# Reading a nanobody interface on a GYD family protein

The surface this nanobody covers on its target, a GYD family protein from Methylocaldum marinum, is largely helical and rich in alanine, with a stretch of strand alongside. Nothing here has been tested at the bench: structures and binding effects alike come from computation.

Target sequence: MSLRPAEPSTSWSVRVSPDAFHVAYPLPCDLVSNTAEGLIMAIYIVLNQFTDQGVRALKDTTKRADTIREMARKLGVTTKAFYWTLGDYDVVDIFDAPDDASIAALVASIGAAGNVRTQTLRAFSEEEMNGIIAKLG

Starting nanobody: QVQLQESGGGLVQAGGSLRLSCAASGTISDILFMGWYRQAPGKERELVAGITSTGGTIYADSVKSRFTISRDNAKNTVYLQMNSLKPEDTAVYYCAAVAASGLNGLYWGQGTQVTVSS

In silico complex, binder last:
């Protein structure tokens, strides 16, 4: 008699047809928990350059990083590091994220505030890179 | 490549409701994220609500429980239902999208004004 959809994703967010947006919360079957054992995390490096606005409000840069950490947490993204750098880039962020969509949401929100322009790199660990090399035949 | 068209803004009294729509067109097959952002005069643009291609949603704390984001995949349109509007919700609301082919490509709509009078 339970008529719950068989996914998503639900827990948040499930599914029937992946394309149905009538369910606005996380779903799927038995994910008793979103434990790290059940998720494959990918590494992303975000390169930031301050805009004129961001430079004028430089005193706020670490407070803005706190806001970014909180948003990452809400998206299931782990913030590994922020570094303020000298050179062509002004801040380098390192994240682990469960999928491209989560990092896309985070990066969109970072750029939307208008303080930085970003470039995002999907990075591979040595172990991941060895796996890619094995596919080169 | 991706064009976004917002609609549904306007003037409404406090406590009222509005529904914003954002229709995506162009090369839209790989959109990973769509969201609504807003900018009030003198403030930075901030996230209001977003929805990922996998169905996950995120909301700013200030709108949680009052606003609901949804997406109609058949129409490639994202909606923001805004209930219990307050004067502090007055802002220009922008739709944004990120496509997979350019994780560095953030696309914006032109913005639609929402004004909540007391």
């Amino acid at each position: 008699m339970s008529l719950r959809p068989a996914e998503p994703s639900t827990s948040w967010s499930v599914r029937v047809s992946p394309d149905a947006f009538h369910v606005a919360y996380p779903l799927p079957c038995d994910l008793v928990s979103n434990t790290a054992e059940g998720l494959i995390m990918a590494i992303y490096i975000v390169l930031n350059q301050f805009t004129d606005q961001g430079v004028r409000a430089l005193k706020d840069t670490t407070k803005r990083a706190d806001t970014i950490r909180e948003m990452a947490r809400k998206l299931g993204v782990t913030t590994k590091a922020f570094y303020w750098t000298l050179g062509d880039y002004d801040v380098v962020d390192i994240f682990d994220a469960p999928d491209d969509a989560s990092i896309a949401a985070l990066v969109a929100s970072i750029g939307a505030a208008g303080n930085v322009r970003t470039q995002t790199l999907r990075a591979f660990s040595e172990e991941e890179m060895n796996g890619i090399i094995a596919k080169l035949g | 490549q991706v064009q976004l068209q917002e609609s549904g803004g306007g003037l409404v009294q406090a406590g009222g409701s509005l529904r914003l729509s954002c229709a995506a067109s162009g090369t839209i097959s790989d959109i990973l994220f769509m969201g609504w952002y807003r900018q009030a005069p003198g403030k930075e643009r901030e996230l209001v609500a977003g929805i990922t291609s996998t169905g996950g949603t995120i909301y700013a704390d200030s709108v949680k429980s009052r606003f609901t984001i949804s997406r109609d995949n058949a129409k490639n349109t994202v909606y923001l239902q805004m209930n219990s509007l307050k004067p502090e919700d007055t802002a220009v609301y922008y739709c944004a999208a990120v496509a997979a082919s350019g994780l560095n490509g953030l696309y914006w709509g032109q913005g639609t004004q929402v004004t909540v009078s007391s």

Numbering runs sequentially along each chain, without an antibody scheme. At the start, the binder's Leu32, Phe33 and Tyr37 cover the target helix bearing Ala104, Ala105 and Ala108, while its CDR3 residues Leu103 and Asn104 reach the strand at Thr120. Each step alters the binder and is compared with the current lead, initially this starting design.

## Step 1: G56I

What happens when a CDR2 glycine gains a branched hydrocarbon side chain?

Result: The modelled interface improves, and G56I is carried forward. Glycine has no consistent contact, whereas isoleucine grazes the target's Leu75 and Ser102. A little extra nonpolar cover may help, though the binder also repositions.

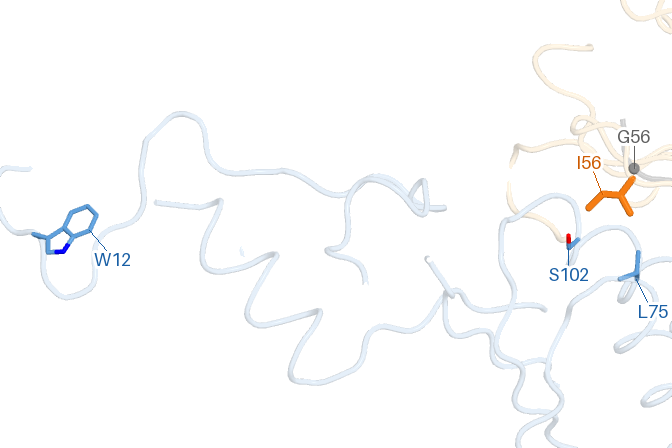
G56I near the target's Trp12, Leu75 and Ser102, with the old side chain gray, the new one orange and target residues blue. The close-ups each come from a single predicted structure, whose polar contacts are dashed; a bond that most other predictions lack is treated as absent in the text.

## Step 2: T52P, I58F, L106P

How does the binder take proline and phenylalanine in CDR2, plus proline in CDR3?

Result: Predicted affinity decreases sharply, so the lead stands. Both prolines keep their predecessors' target partners, Ala101 and Ala108. Phe58 stays against the target's Leu75 but trades Lys74 for Ala105, and the binder moves. Backbone strain from proline is possible; the contacts alone do not explain the drop.

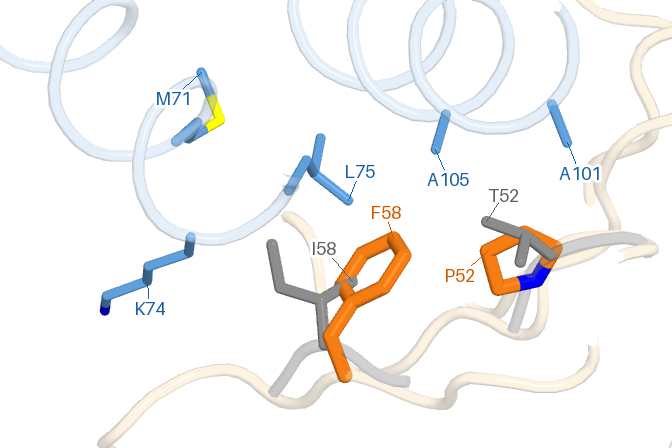
I58F and T52P beside the target's Met71, Lys74, Leu75, Ala101 and Ala105.

## Step 3: F33Y, T54S, G102N

What follows from a new hydroxyl in CDR1, a lost methyl in CDR2 and an amide in CDR3?

Result: The trio is expected to help and joins the lead. Tyr33 covers the target's Ala104, Ala105 and Ala108 just as phenylalanine does. Ser54 still brushes the target's Asp99, and position 102 remains out of contact. The binder's Tyr37 even loses a hydrogen bond, so the gain has no evident source.

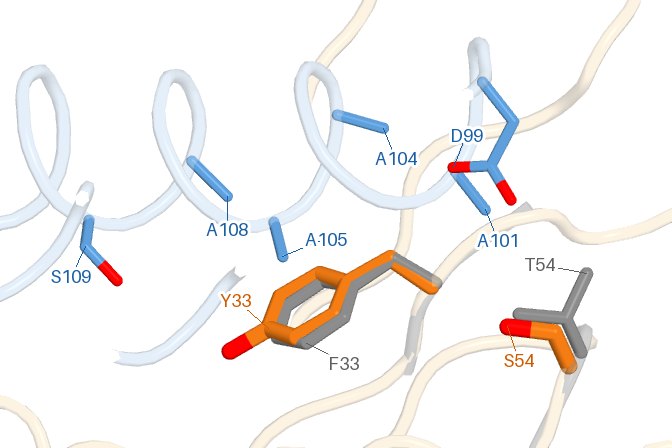
F33Y and T54S with the target's Asp99, Ala101, Ala104, Ala105, Ala108 and Ser109.

## Step 4: S53P, Y59I, V98I

Suppose CDR2 takes proline and isoleucine, and a CDR3 valine grows by one carbon?

Result: The modelled interface deteriorates, and the substitutions are dropped. Ile98 adds the target's Ala108 to its Ala104 contact, but positions 53 and 59 lose their light touches on the target's Ala101 and Lys74. The binder settles differently, and no single cause can be picked out.

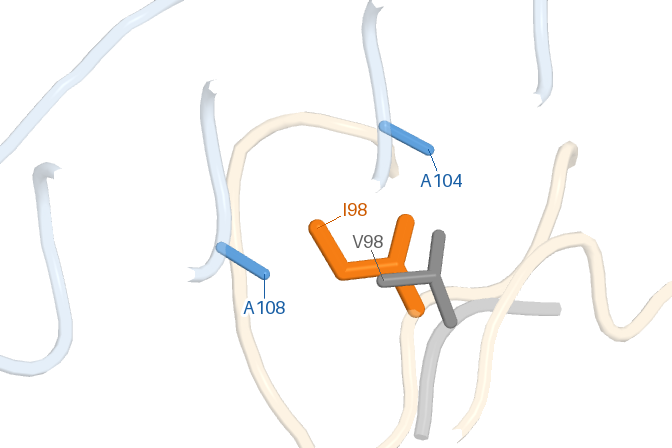
V98I by the target's Ala104 and Ala108, with the old binder overlaid on the new pose.

## Step 5: I56L, I58T

What if two CDR2 isoleucines become leucine and threonine?

Result: Predicted affinity is essentially unchanged, and the lead stays. Leu56 rests more firmly on the target's Leu75, giving up faint contacts with Lys74 and Ser102. Thr58 keeps Leu75 and adds Lys74. Either this patch is tolerant or the two effects cancel.

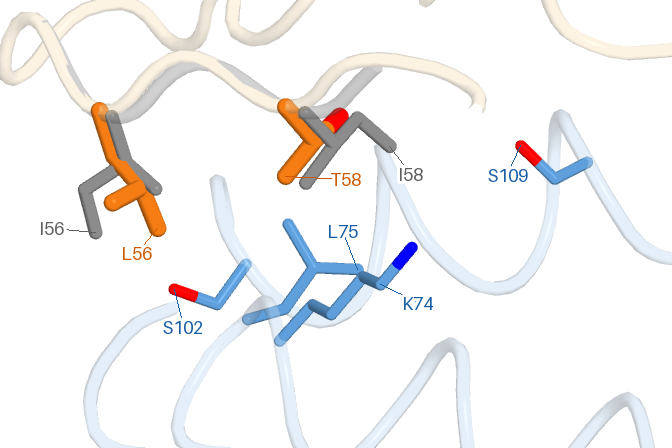
I58T and I56L near the target's Lys74, Leu75, Ser102 and Ser109.

## Step 6: Y33N, A100Y, L103P

Where do asparagine in CDR1 and tyrosine and proline in CDR3 take the design?

Result: They are expected to hurt badly and are discarded. In the lead, Tyr33 covers the target's helical alanines, Leu103 meets its Asp100 and Thr120, and the binder's Ala100 has no stable partner. The variant cannot be placed reliably, so its contacts are unknown. Removing two large contacting side chains is a plausible cause.

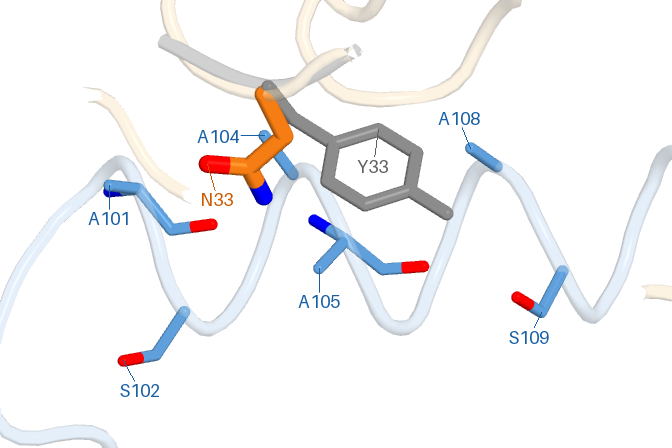
Y33N overlaid on the earlier pose, near the target's Ala101, Ala104, Ala105 and Ala108.

## Step 7: I56T, L106A

What comes of a more polar residue in CDR2 and a smaller one in CDR3?

Result: Predicted affinity increases, making this the current lead. Thr56 skims only the target's Leu75, and Ala106 retains the contact with its Ala108. In the framework, Tyr37 gains the target's Ala108, Glu44 gains Ala113 while losing its hydrogen bond to Gln53, and Arg45 hydrogen-bonds to the Ala112 backbone. Less bulk may let the framework sit closer, though neither substitution is tested alone.

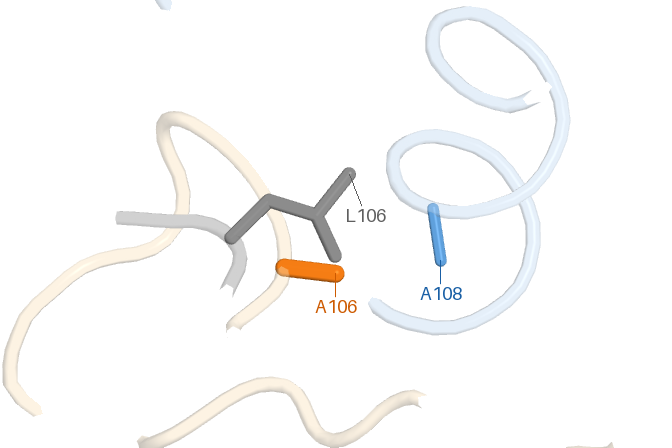
L106A next to the target's Ala108.

## Step 8: Y33F, T56G, A106L

What happens when these positions return to their starting residues?

Result: The modelled interface deteriorates markedly, and the lead is kept. Phe33 covers the same alanines, Gly56 loses the target's Leu75, and Leu106 reaches Ala112 as well as Ala108. The binder shifts, losing hydrogen bonds from its Arg45 to the target's Ala112 and from its Leu103 to the target's Thr120. The reverted residues appear to matter collectively, perhaps by setting how the binder sits.

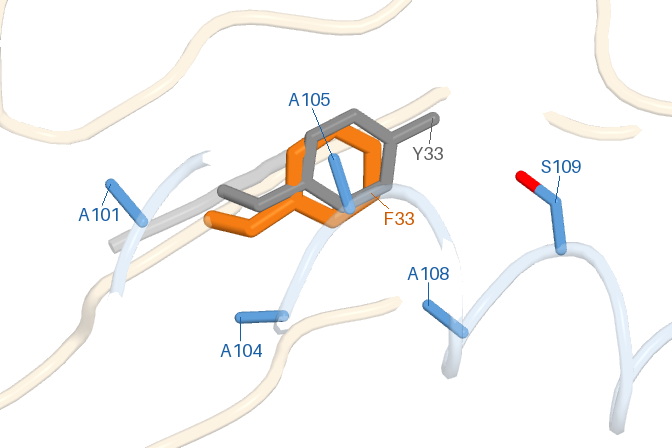
Y33F against the target's Ala101, Ala104, Ala105, Ala108 and Ser109.

## Step 9: Y33L, T52S

How do leucine in CDR1 and serine in CDR2 compare with the larger residues they replace?

Result: A large decrease in predicted affinity rules the pair out. Leu33 keeps the target's Ala104 and Ala105 but misses Ala108, and Ser52 only brushes Ala101, where threonine fits snugly. As the binder moves, its Leu32 leaves the target's Ala104 and its Leu47 leaves Met71. Alanines project so little that the binder probably has to supply the reach here.

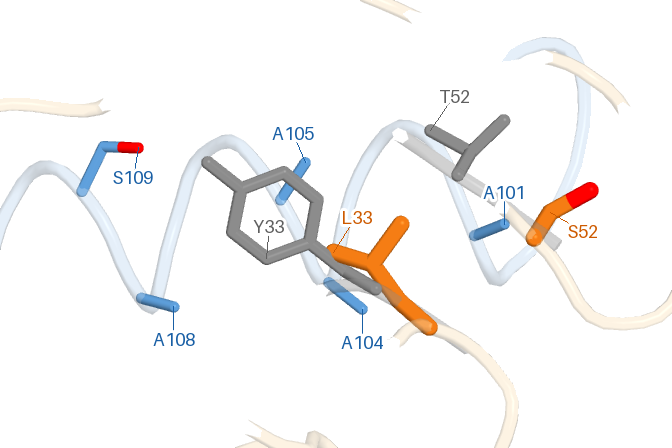
Y33L and T52S facing the target's Ala101, Ala104, Ala105, Ala108 and Ser109.

## Step 10: L32Y, V98F, L103F

What do aromatic rings do in place of aliphatic side chains in CDR1 and CDR3?

Result: The modelled interface deteriorates severely, so none is kept. Tyr32 has only a loose hold on leucine's target partners, Asp100, Ala101 and Ala104. Phe98 keeps valine's contacts, while Phe103 holds the target's Thr120 but loses Asp100 and Ala104. The binder's Asn104 also loses its hydrogen bond to the target's Thr118. The rings may be too bulky together.

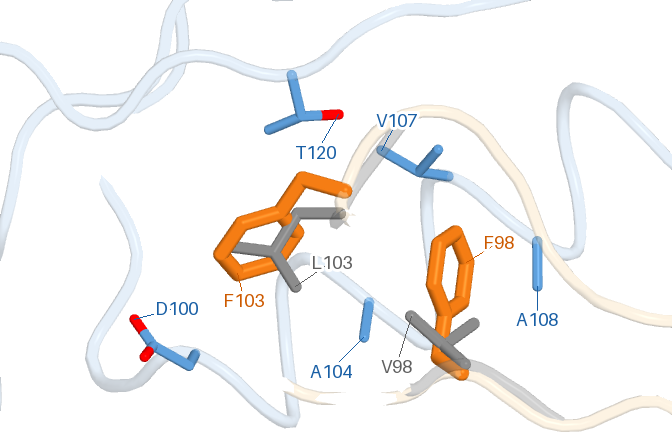
L103F and V98F near the target's Asp100, Ala104, Val107, Ala108 and Thr120, with the old binder overlaid on the new pose.

## Step 11: N104Y

What changes when the CDR3 asparagine beside the strand becomes tyrosine?

Result: This substitution is expected to hurt and is set aside. Asn104 hydrogen-bonds with the target's Thr118 and Thr120 and lies against Gln119. Tyrosine instead hydrogen-bonds to the target's Asp100 and contacts its Ile103 and Thr120. The binder's neighbouring Leu103 loses its helix contacts and its hydrogen bond to Thr120. A compact amide seems better suited to holding the loop along the strand.

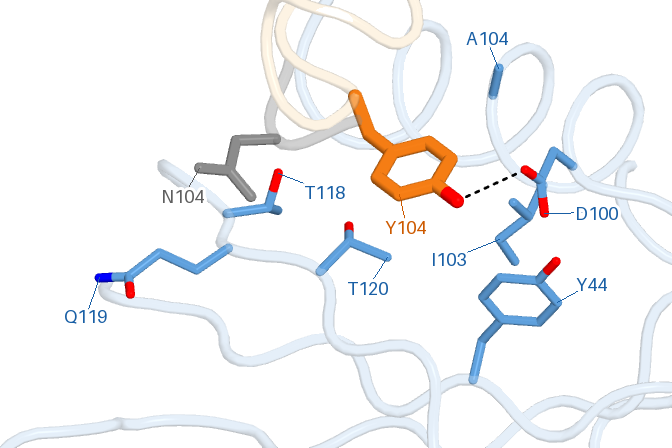
N104Y among the target's Asp100, Ile103, Thr118, Gln119 and Thr120.

## Step 12: Y33Q, A106P

How does the design respond to glutamine in CDR1 and proline in CDR3?

Result: Predicted affinity decreases steeply, leaving the lead in place. Both original residues touch the target's Ala108, and Tyr33 also covers Ala104 and Ala105. No dependable binding arrangement emerges for the variant. A flexible amide may cover methyl groups poorly, and proline may distort the loop.

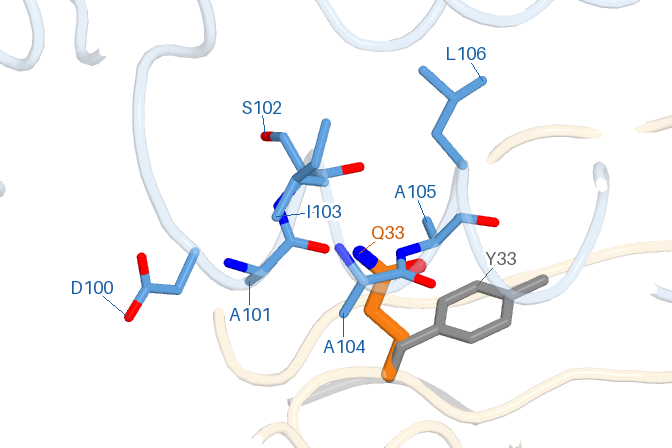
Y33Q overlaid on the earlier pose, beside the target helix from Asp100 to Leu106.

## Step 13: S53P, L103I

What about proline in CDR2, paired with leucine's isomer in CDR3?

Result: The pair is expected to hurt and is not adopted. Pro53 loses serine's slight contact with the target's Ala101. The new isoleucine merely grazes the target's Ile103, Val107 and Thr120, without leucine's close fit or backbone hydrogen bond. Branching nearer the backbone may fit poorly here. The binder's Asp61 also approaches the target's like-charged Glu70.

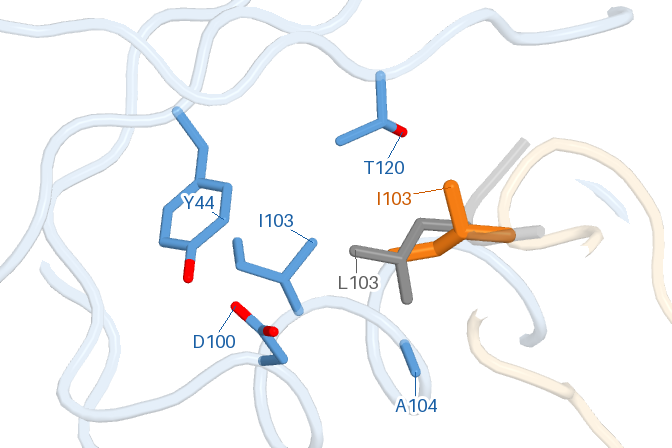
L103I near the target's Tyr44, Asp100, Ile103, Ala104 and Thr120.

## Step 14: T56R, L103Q, G105P

What results from arginine in CDR2 with glutamine and proline in CDR3?

Result: The modelled interface deteriorates greatly, and the lead holds. Arg56 lies against the target's Leu75, forms a salt bridge with Asp99 and hydrogen-bonds to Ser102. However, Gln103 abandons the target's Asp100, Ala104 and Thr120 for Thr10, and Pro105 loses glycine's light contact with Val107. The CDR3 losses probably outweigh anything arginine offers.

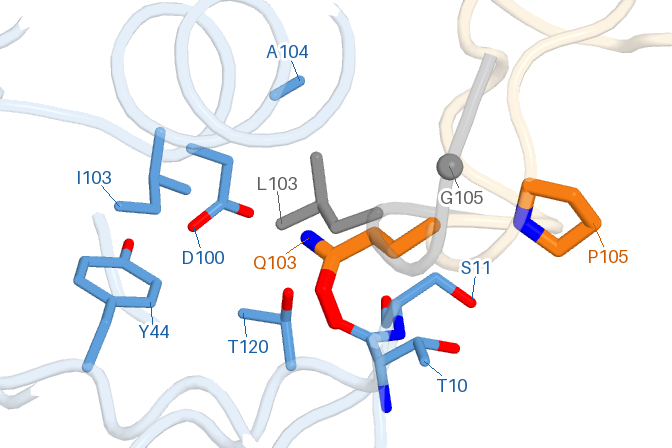
L103Q and G105P with the target's Thr10, Asp100, Ala104 and Thr120.

## Step 15: S54G, N104Y, G105R

What happens with glycine in CDR2 and two large side chains in CDR3?

Result: Predicted affinity decreases, so the lead is retained. Gly54 and Arg105 lose their predecessors' faint contacts with the target's Asp99 and Val107. Tyr104 touches the target's Thr120 but again lacks asparagine's hydrogen bonds to the strand, consistent with step 11.

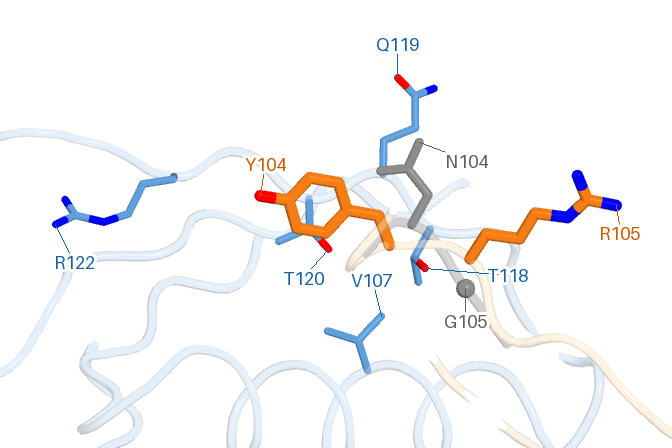
N104Y and G105R near the target's Val107, Thr118, Gln119, Thr120 and Arg122.

## The overall best design

The design from step 7 finishes on top, carrying F33Y, T54S, G56T, G102N and L106A. Its interface is predicted with confidence and is modelled as far better than the starting one.

Final nanobody: QVQLQESGGGLVQAGGSLRLSCAASGTISDILYMGWYRQAPGKERELVAGITSSGTTIYADSVKSRFTISRDNAKNTVYLQMNSLKPEDTAVYYCAAVAASNLNGAYWGQGTQVTVSS

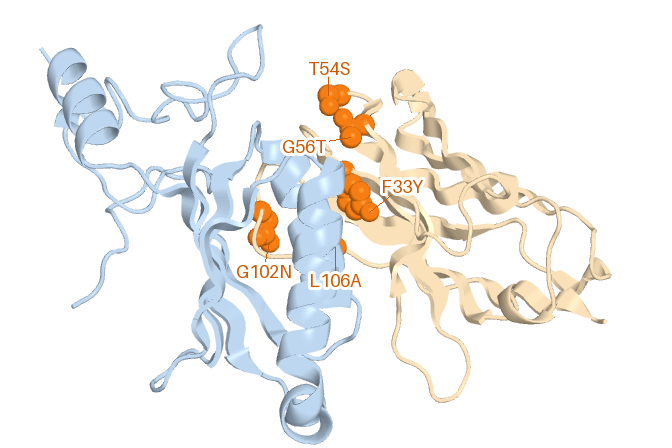
The final complex, with the target pale blue, the binder pale orange and side chains that differ from the start as orange spheres.

## What this target wants from a binder

Over the target's Ala104, Ala105 and Ala108, the predictions favor a broad aromatic ring at binder position 33, tyrosine in the best design. Around it they favor moderate side chains (Leu32, Thr52 and Val98) and a small Ala106. Along the target strand from Thr118 to Thr120, they favor the binder's Leu103 for its nonpolar fit and Asn104 for its hydrogen bonds. Near the target's Leu75, binder position 56 appears to benefit from a side chain, with some freedom in its identity.

The framework, never varied here, also carries the modelled interface. Its Tyr37, Arg45 and Trp108 meet the target around Ala112, its Leu47 covers Met71, and its Glu44 and Asp61 form salt bridges with the target's Arg64 and Lys74, respectively.

The predictions disfavor tyrosine at binder position 104, the clearest warning because it is tested alone. Evidence from combined substitutions also argues against losing the ring at 33, replacing Leu103, crowding the helix with several new rings, or putting proline into the contacting loops.